# Fitting a nanobody to a strand and helix of a lectin MOA-related protein

One leucine gives this site its character. It sits on a strand of the target, a lectin MOA-related protein from Dehalococcoides, and offers a binder both a side chain to pack against and a backbone to hydrogen bond with.

Target sequence: MKPLVMTAEEAFSILHKLHVKTIMIDDELLYYLTEEDWLPILKEASANLPQYQPDRFDCDNFSIAVIAHISEKYRLNSCGMARGESPQGYHAWNVILTEHGPKFFEPQTCTLFEFNGGGYSADMVYFG

Starting nanobody: EVQLVESGGGLVQPGGSLTLSCAASGSLSSMSALAWYRQAPGKKRELVAGIASNGNKNYMDSVKGRFTISRDNAKNSVYLQMNSLRAEDTAVYYCAAQDLYGLTLKEYWGQGTLVTVSS

Here is the predicted structure of the unmutated complex.
């Protein structure tokens, strides 16, 4: 598996055009994958996540756990956190960069969405 | 290829109940995610309830405590039990399934079933 690369400026521009209000990107380069290569990794990252527990393991913890798994095992910085409005209220989930742009991933139910799909609307995206 | 067919929609009074069913032509047990979505006129399609293969569920905030998603692997079906229905629940409801295994995202949608909550 060979990662693709884009600059932080390029990623910022994409997210800005998608109306994300707060964009934070820590690195100068983002190492990302095709959607096809992401699928088994996202499945793996979410497979052993615990049951939801308010305040102890909630939506932000699901998102953080996925990011940490991918960073630790695959050395990729292109799975980040999104926050915003969702059918579940104000919520946290994941954003991944693909060859077709960013996509949403709901770690609680292991579901991949189009950006701004499914009733999800990101006002903040963070790539560490 | 999996085909999804929803049933159980109809006209119901506020406070009433309906059970939506989604029958699959192929195995649902291999799907990474199963979900119900809804779309009201003039609104974007939104997630109502989802269930992952590991049993984790999530629900739209306004339906928590009223709706329950479940699956029956023997019948190859997913269900949405809807109780205490309100006018704002009026929408076309869609069953959806995703498979994140393999090299290609596979996503399947039903054609939808109309739920109307009205006096």
């Amino acid at each position: 598996m060979k990662p693709l690369v884009m600059t932080a400026e390029e990623a910022f521009s994409i997210l800005h055009k998608l109306h994300v209000k707060t964009i934070m990107i820590d690195d100068e380069l983002l190492y990302y994958l095709t959607e096809e290569d992401w699928l088994p990794i996202l499945k793996e990252a979410s497979a052993n996540l615990p049951q939801y527990q308010p305040d102890r393991f909630d939506c932000d913890n699901f998102s953080i756990a996925v990011i940490a798994h991918i960073s630790e095992k695959y050395r990729l910085n292109s799975c980040g956190m999104a926050r915003g409005e969702s059918p579940q209220g104000y919520h946290a989930w994941n954003v991944i960069l693909t060859e077709h742009g960013p996509k949403f991933f709901e770690p609680q139910t292991c579901t991949l969405f189009e950006f701004n799909g499914g009733g999800y609307s990101a006002d903040m995206v963070y790539f560490g | 290829e999996v085909q999804l067919v929803e049933s159980g929609g109809g006209l119901v009074q506020p406070g009433g109940s309906l059970t939506l069913s989604c029958a699959a032509s192929g195995s649902l047990s291999s799907m990474s995610a199963l979900a119900w979505y809804r779309q009201a006129p003039g609104k974007k399609r939104e997630l109502v309830a989802g269930i992952a293969s590991n049993g984790n569920k999530n629900y739209m905030d306004s339906v928590k405590g009223r709706f329950t998603i479940s699956r029956d692997n023997a019948k190859n079906s997913v269900y949405l039990q809807m109780n205490s229905l309100r006018a704002e629940d009026t929408a076309v409801y869609y069953c959806a399934a995703q498979d994140l295994y393999g090299l290609t995202l596979k996503e399947y949608w039903g054609q939808g079933t109309l739920v109307t909550v009205s006096s």

Positions count from 1 along these sequences, not by Kabat or IMGT. The leucine is target L112, and with L39 on a neighboring helix it makes a hydrophobic patch, bordered by acidic E36 and D37 and basic K43. The binder's CDR3 covers this region, while CDR2 and the framework meet the target loops around T109 and P87.

All structures here are predictions, and the rankings come from a computational score, not from experiment. In close-ups, the old side chain is gray, the new one orange and the target's residues blue.

## Q98L

Binder Q98, in CDR3, packed on target L112 and hydrogen bonded to its backbone. Leucine here ranked worse and gave no confident pose. Its side chain cannot hydrogen bond, which suggests that packing alone is insufficient at this position.

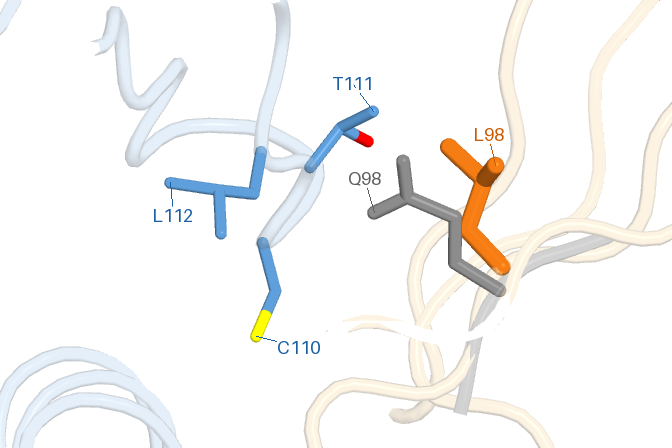
Q98L laid onto the earlier pose, with target C110, T111 and L112. These views use one predicted model apiece and draw its polar contacts as dashes; a bond that most other predictions lack is treated as absent in the text.

## L103A

Further along CDR3, L103 rested against target E36. Trimming it to alanine ranked far better and became the running best. A103 still packed on E36, and binder N54 gained a hydrogen bond to the backbone of target S46. A bulky hydrophobic group was probably a poor neighbor for a carboxylate.

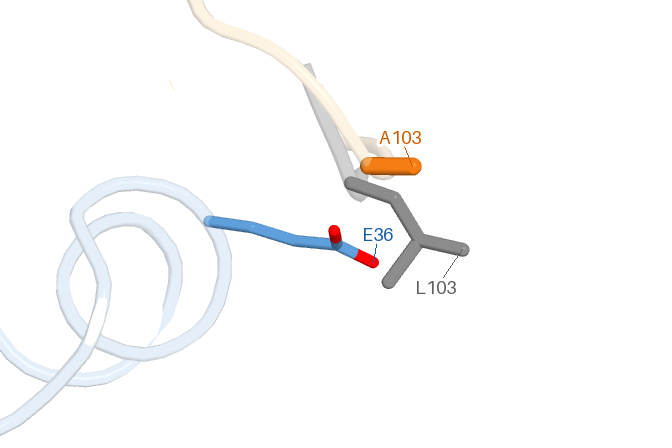
L103A beside target E36.

## K57A and A103R

K57 in CDR2 only grazed target T109, while A103 packed on E36. Changing both ranked better and took the lead. A57 remained marginal, whereas R103 kept the packing and added a salt bridge to E36. Binder L47 lost its backbone hydrogen bond to target G118. Charge pairing is a plausible explanation, though neither edit was tested alone.

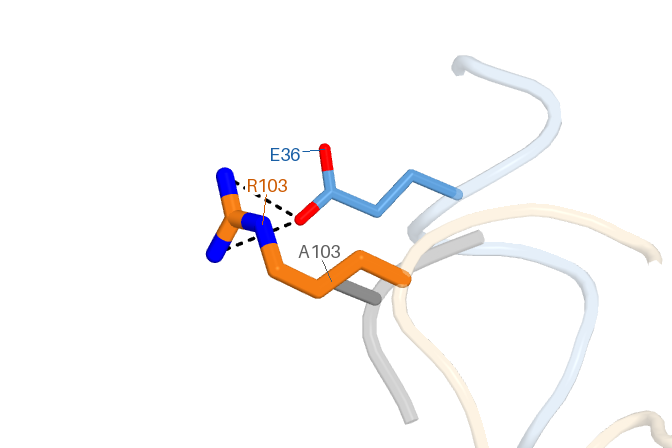
A103R beside target E36.

## A33L

The methyl group of A33, in CDR1, lay against target T111. Enlarging it to leucine ranked far worse, and the nanobody could not be placed with confidence. There is probably little spare room against the strand.

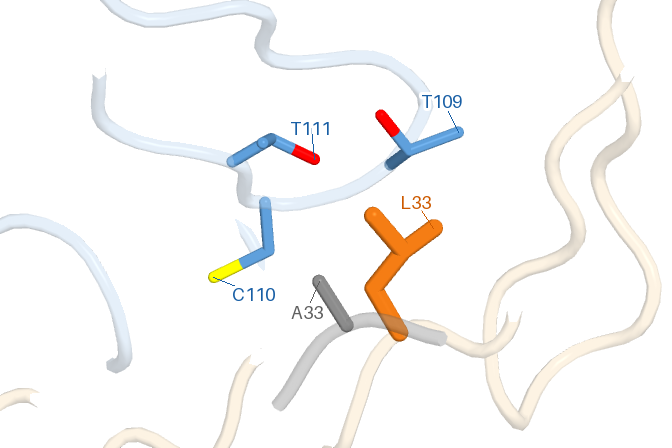
A33L with target T109, C110 and T111.

## A57F, Y59N and R103K

In CDR2, A57 brushed target T109 and Y59 brushed P87 and Q88, while R103 in CDR3 paired with E36. The triple change ranked worse. F57 and N59 stayed peripheral, and K103 packed on E36 without a salt bridge. Lysine may not reproduce arginine's reach and geometry, but the CDR2 edits could also contribute.

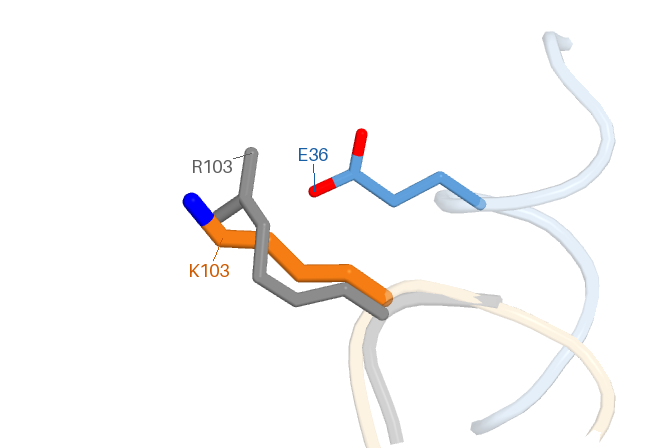
R103K beside target E36.

## L100I

L100 in CDR3 packed on target L39. Its isomer isoleucine ranked about the same, leaving the best unchanged. I100 packed on L39 and K43 and hydrogen bonded to K43 through its backbone. Binder S29 and M31 also reached the helix, but A33 lost its packing on target T111, as did N58 on T109. The gains and losses may simply have canceled.

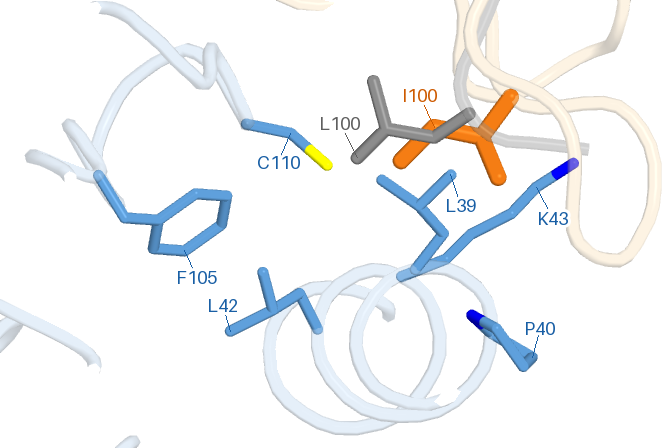
L100I with target L39, P40, L42, K43, F105 and C110.

## A52F, N56W and L100S

In CDR2, A52 packed on target T109, and N56 hydrogen bonded to the P50 backbone while lying against Q51 and F62. Binder L100 touched L39. Replacing all three ranked far worse, with no reliable pose. The two aromatics may crowd the target's loops, and serine removes hydrophobic surface, but these effects cannot be separated.

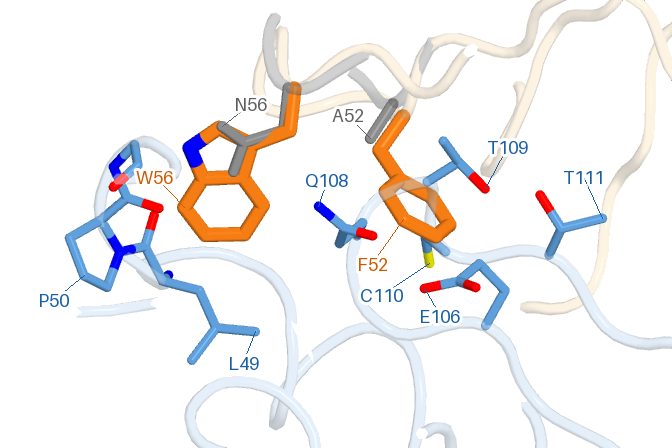
N56W and A52F laid onto the earlier pose, with target L49 to Q51, E106 and Q108 to T111.

## S32Q and Y101W

S32 in CDR1 lightly touched target K43, T109 and C110, and Y101 in CDR3 both packed on and hydrogen bonded to K43. This pair ranked worse. Q32 found no steady partner, W101 barely reached K43, and L100 came off target L39. New contacts from binder M31 to K43 and R103 to D37 apparently did not compensate.

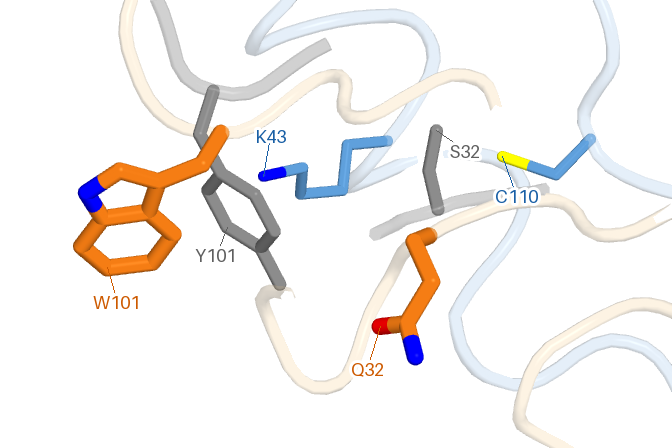
S32Q and Y101W with target K43 and C110.

## N56Y, R103E and L105G

Binder N56 engaged the target loop at P50, R103 paired with E36, and L105 in CDR3 covered L39 and L112. The variant ranked far worse and had no confident placement. Any of the edits could be responsible: tyrosine adds bulk, glutamate faces a like charge, and glycine leaves the hydrophobic patch partly bare.

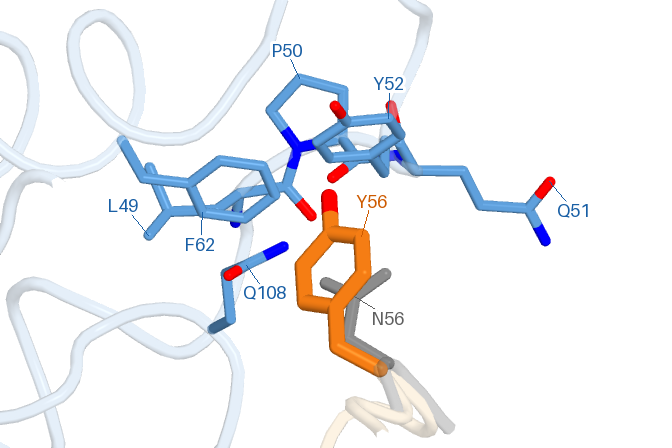
N56Y laid onto the earlier pose, with target L49 to Y52, F62 and Q108.

## A52T

Here A52, which packed on target T109, changed alone. Threonine ranked far worse, leaving the pose uncertain. Even a modest branched side chain seems too large, in keeping with the earlier variant carrying phenylalanine here.

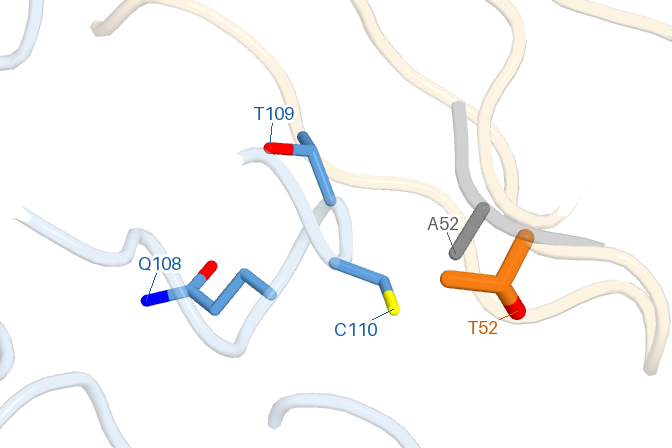
A52T with target Q108, T109 and C110.

## L100F, Y101S and L105F

Within CDR3, L100 packed on target L39, Y101 engaged K43, and L105 lay across L39 and L112. The combination ranked better and became the new best. Binder F100 spread over target L39, K43, F105, C110 and L112, and the binder's own F105 retained L39 and L112. S101 made no steady contact. Fuller coverage of the hydrophobic patch probably outweighed losing the tyrosine, although no single edit can be credited.

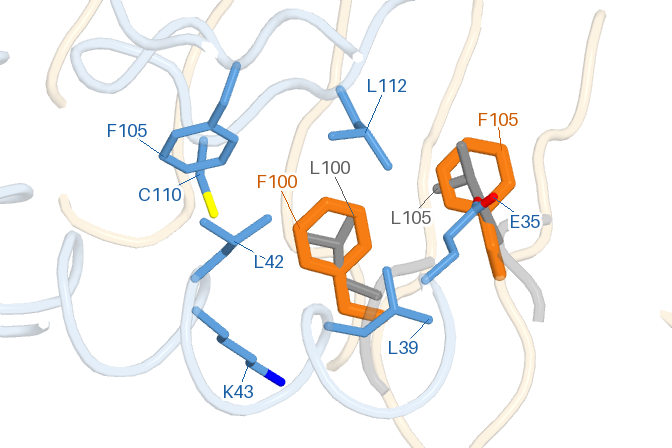
L100F and L105F with target E35, L39, L42, K43, F105, C110 and L112.

## Q98S

Binder Q98 now packed on target T111 and L112, still bonding to the L112 backbone. Serine ranked far worse and yielded no dependable pose. It is polar but probably too short to reach. Together with Q98L, this suggests that the position needs both length and a hydrogen bonding tip.

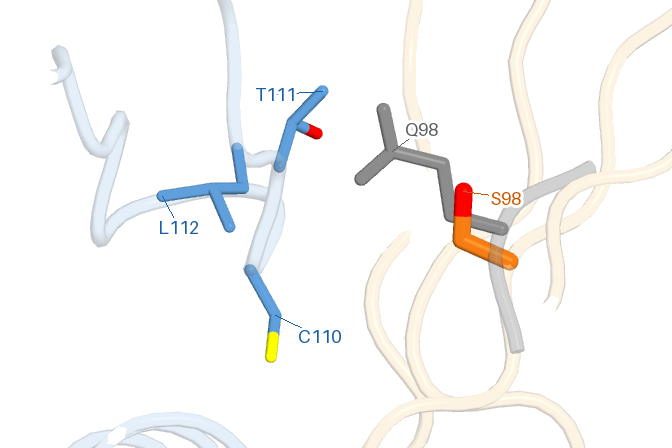
Q98S with target C110, T111 and L112.

## S30Q, N56H and R103Y

S30 in CDR1 grazed target K43, N56 bonded to the L49 and P50 backbones and packed on F62, and R103 formed salt bridges with E36 and D37. Changing them together ranked far worse. Q30 had no steady contact and Y103 barely met E36. H56 lost the P50 bond but bonded to L49 and Q51, packing on L49 and F62. Binder framework residues Y37, L47 and D61 gained contacts too. The lost salt bridges are a likely cost, though not isolated here.

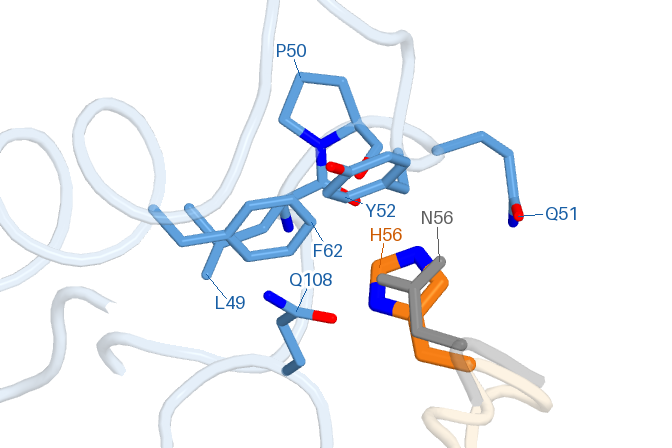
N56H with target L49 to Y52, F62 and Q108.

## A33L and F105D

Binder A33 sat on target T111, and binder F105 on L39 and L112. The double change ranked far worse, without a confident pose. Burying aspartate against leucines should be costly, but A33L had already ranked far worse alone, so this says little about position 105.

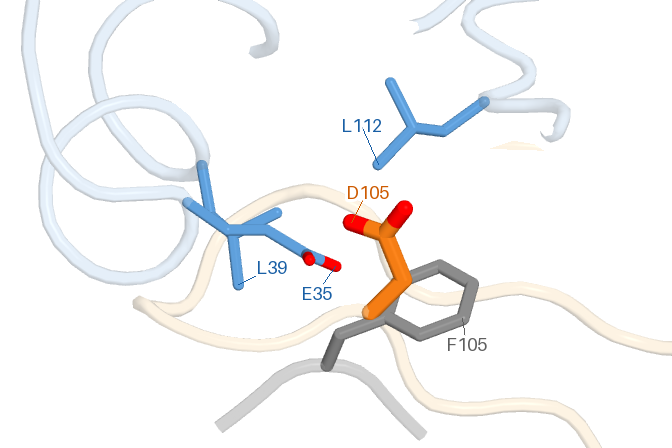
Binder F105D laid onto the earlier pose, with target E35, L39 and L112.

## S32N

Binder S32 was only skimming target T109 and C110. Asparagine ranked better and took over as the best. N32 packed on C110 and hydrogen bonded to its backbone, while binder F100 gave up its C110 contact. The amide seems to sit at a suitable distance, which the longer glutamine tried earlier may have overshot.

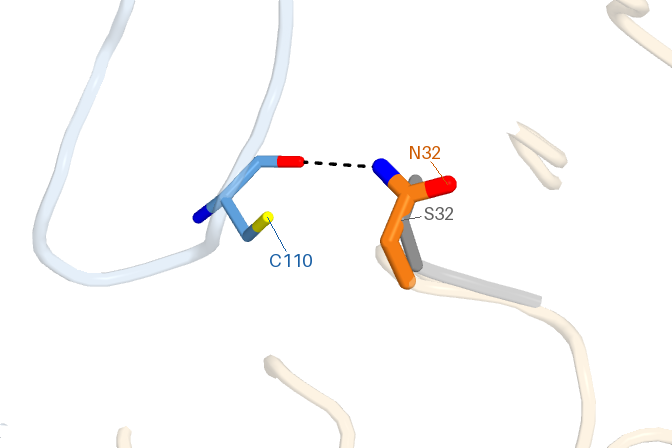
S32N beside target C110.

## F100Y

Binder F100 packed on target L39, F105 and L112. Tyrosine ranked about the same and did not displace the best. Y100 packed on L39, K43 and L112 and bonded to the C110 backbone, and binder A52 also reached C110. However, N32 lost its hold on C110, and N54 lost a bond to the target A47 backbone. This looks like an even trade.

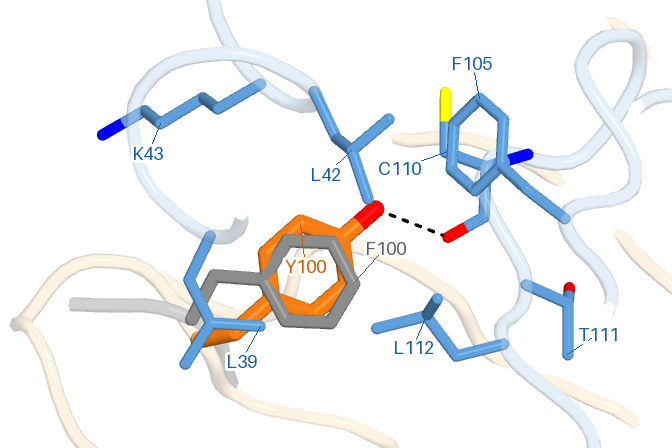
F100Y with target L39, L42, K43, F105 and C110 to L112.

## The final design and what the target favors

The overall best is the design from the S32N trial, which differs from the start by S32N, K57A, L100F, Y101S, L103R and L105F. It ranked far better than the start, and its interface is confidently predicted.

Final nanobody: EVQLVESGGGLVQPGGSLTLSCAASGSLSSMNALAWYRQAPGKKRELVAGIASNGNANYMDSVKGRFTISRDNAKNSVYLQMNSLRAEDTAVYYCAAQDFSGRTFKEYWGQGTLVTVSS

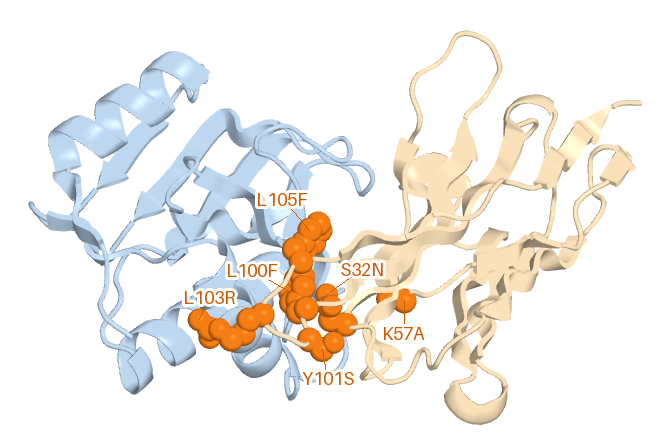
The whole final complex, target pale blue and binder pale orange, with side chains that differ from the start as orange spheres.

The predictions favor large hydrophobic side chains at binder positions 100 and 105, covering target L39 and L112. Phenylalanine serves at both, and tyrosine is comparable at 100. At 103 they favor arginine, facing the target's acidic E36 and D37 and pairing with D37 in the final model.

Around this core, binder amides meet target backbone: Q98 at L112, N32 at C110, N54 at A47, and N56 at L49 and P50. Single edits support Q98 and N32 most directly. Binder N58, L47, M60 and D61 complete the interface around target P87 and Q88, but were never varied.

Binder positions 33 and 52 did best as alanine, close against target T111 and T109. The rankings argue against adding bulk at either, shortening Q98 or removing its amide, and setting a large uncharged side chain at 103 against the acidic face of the helix.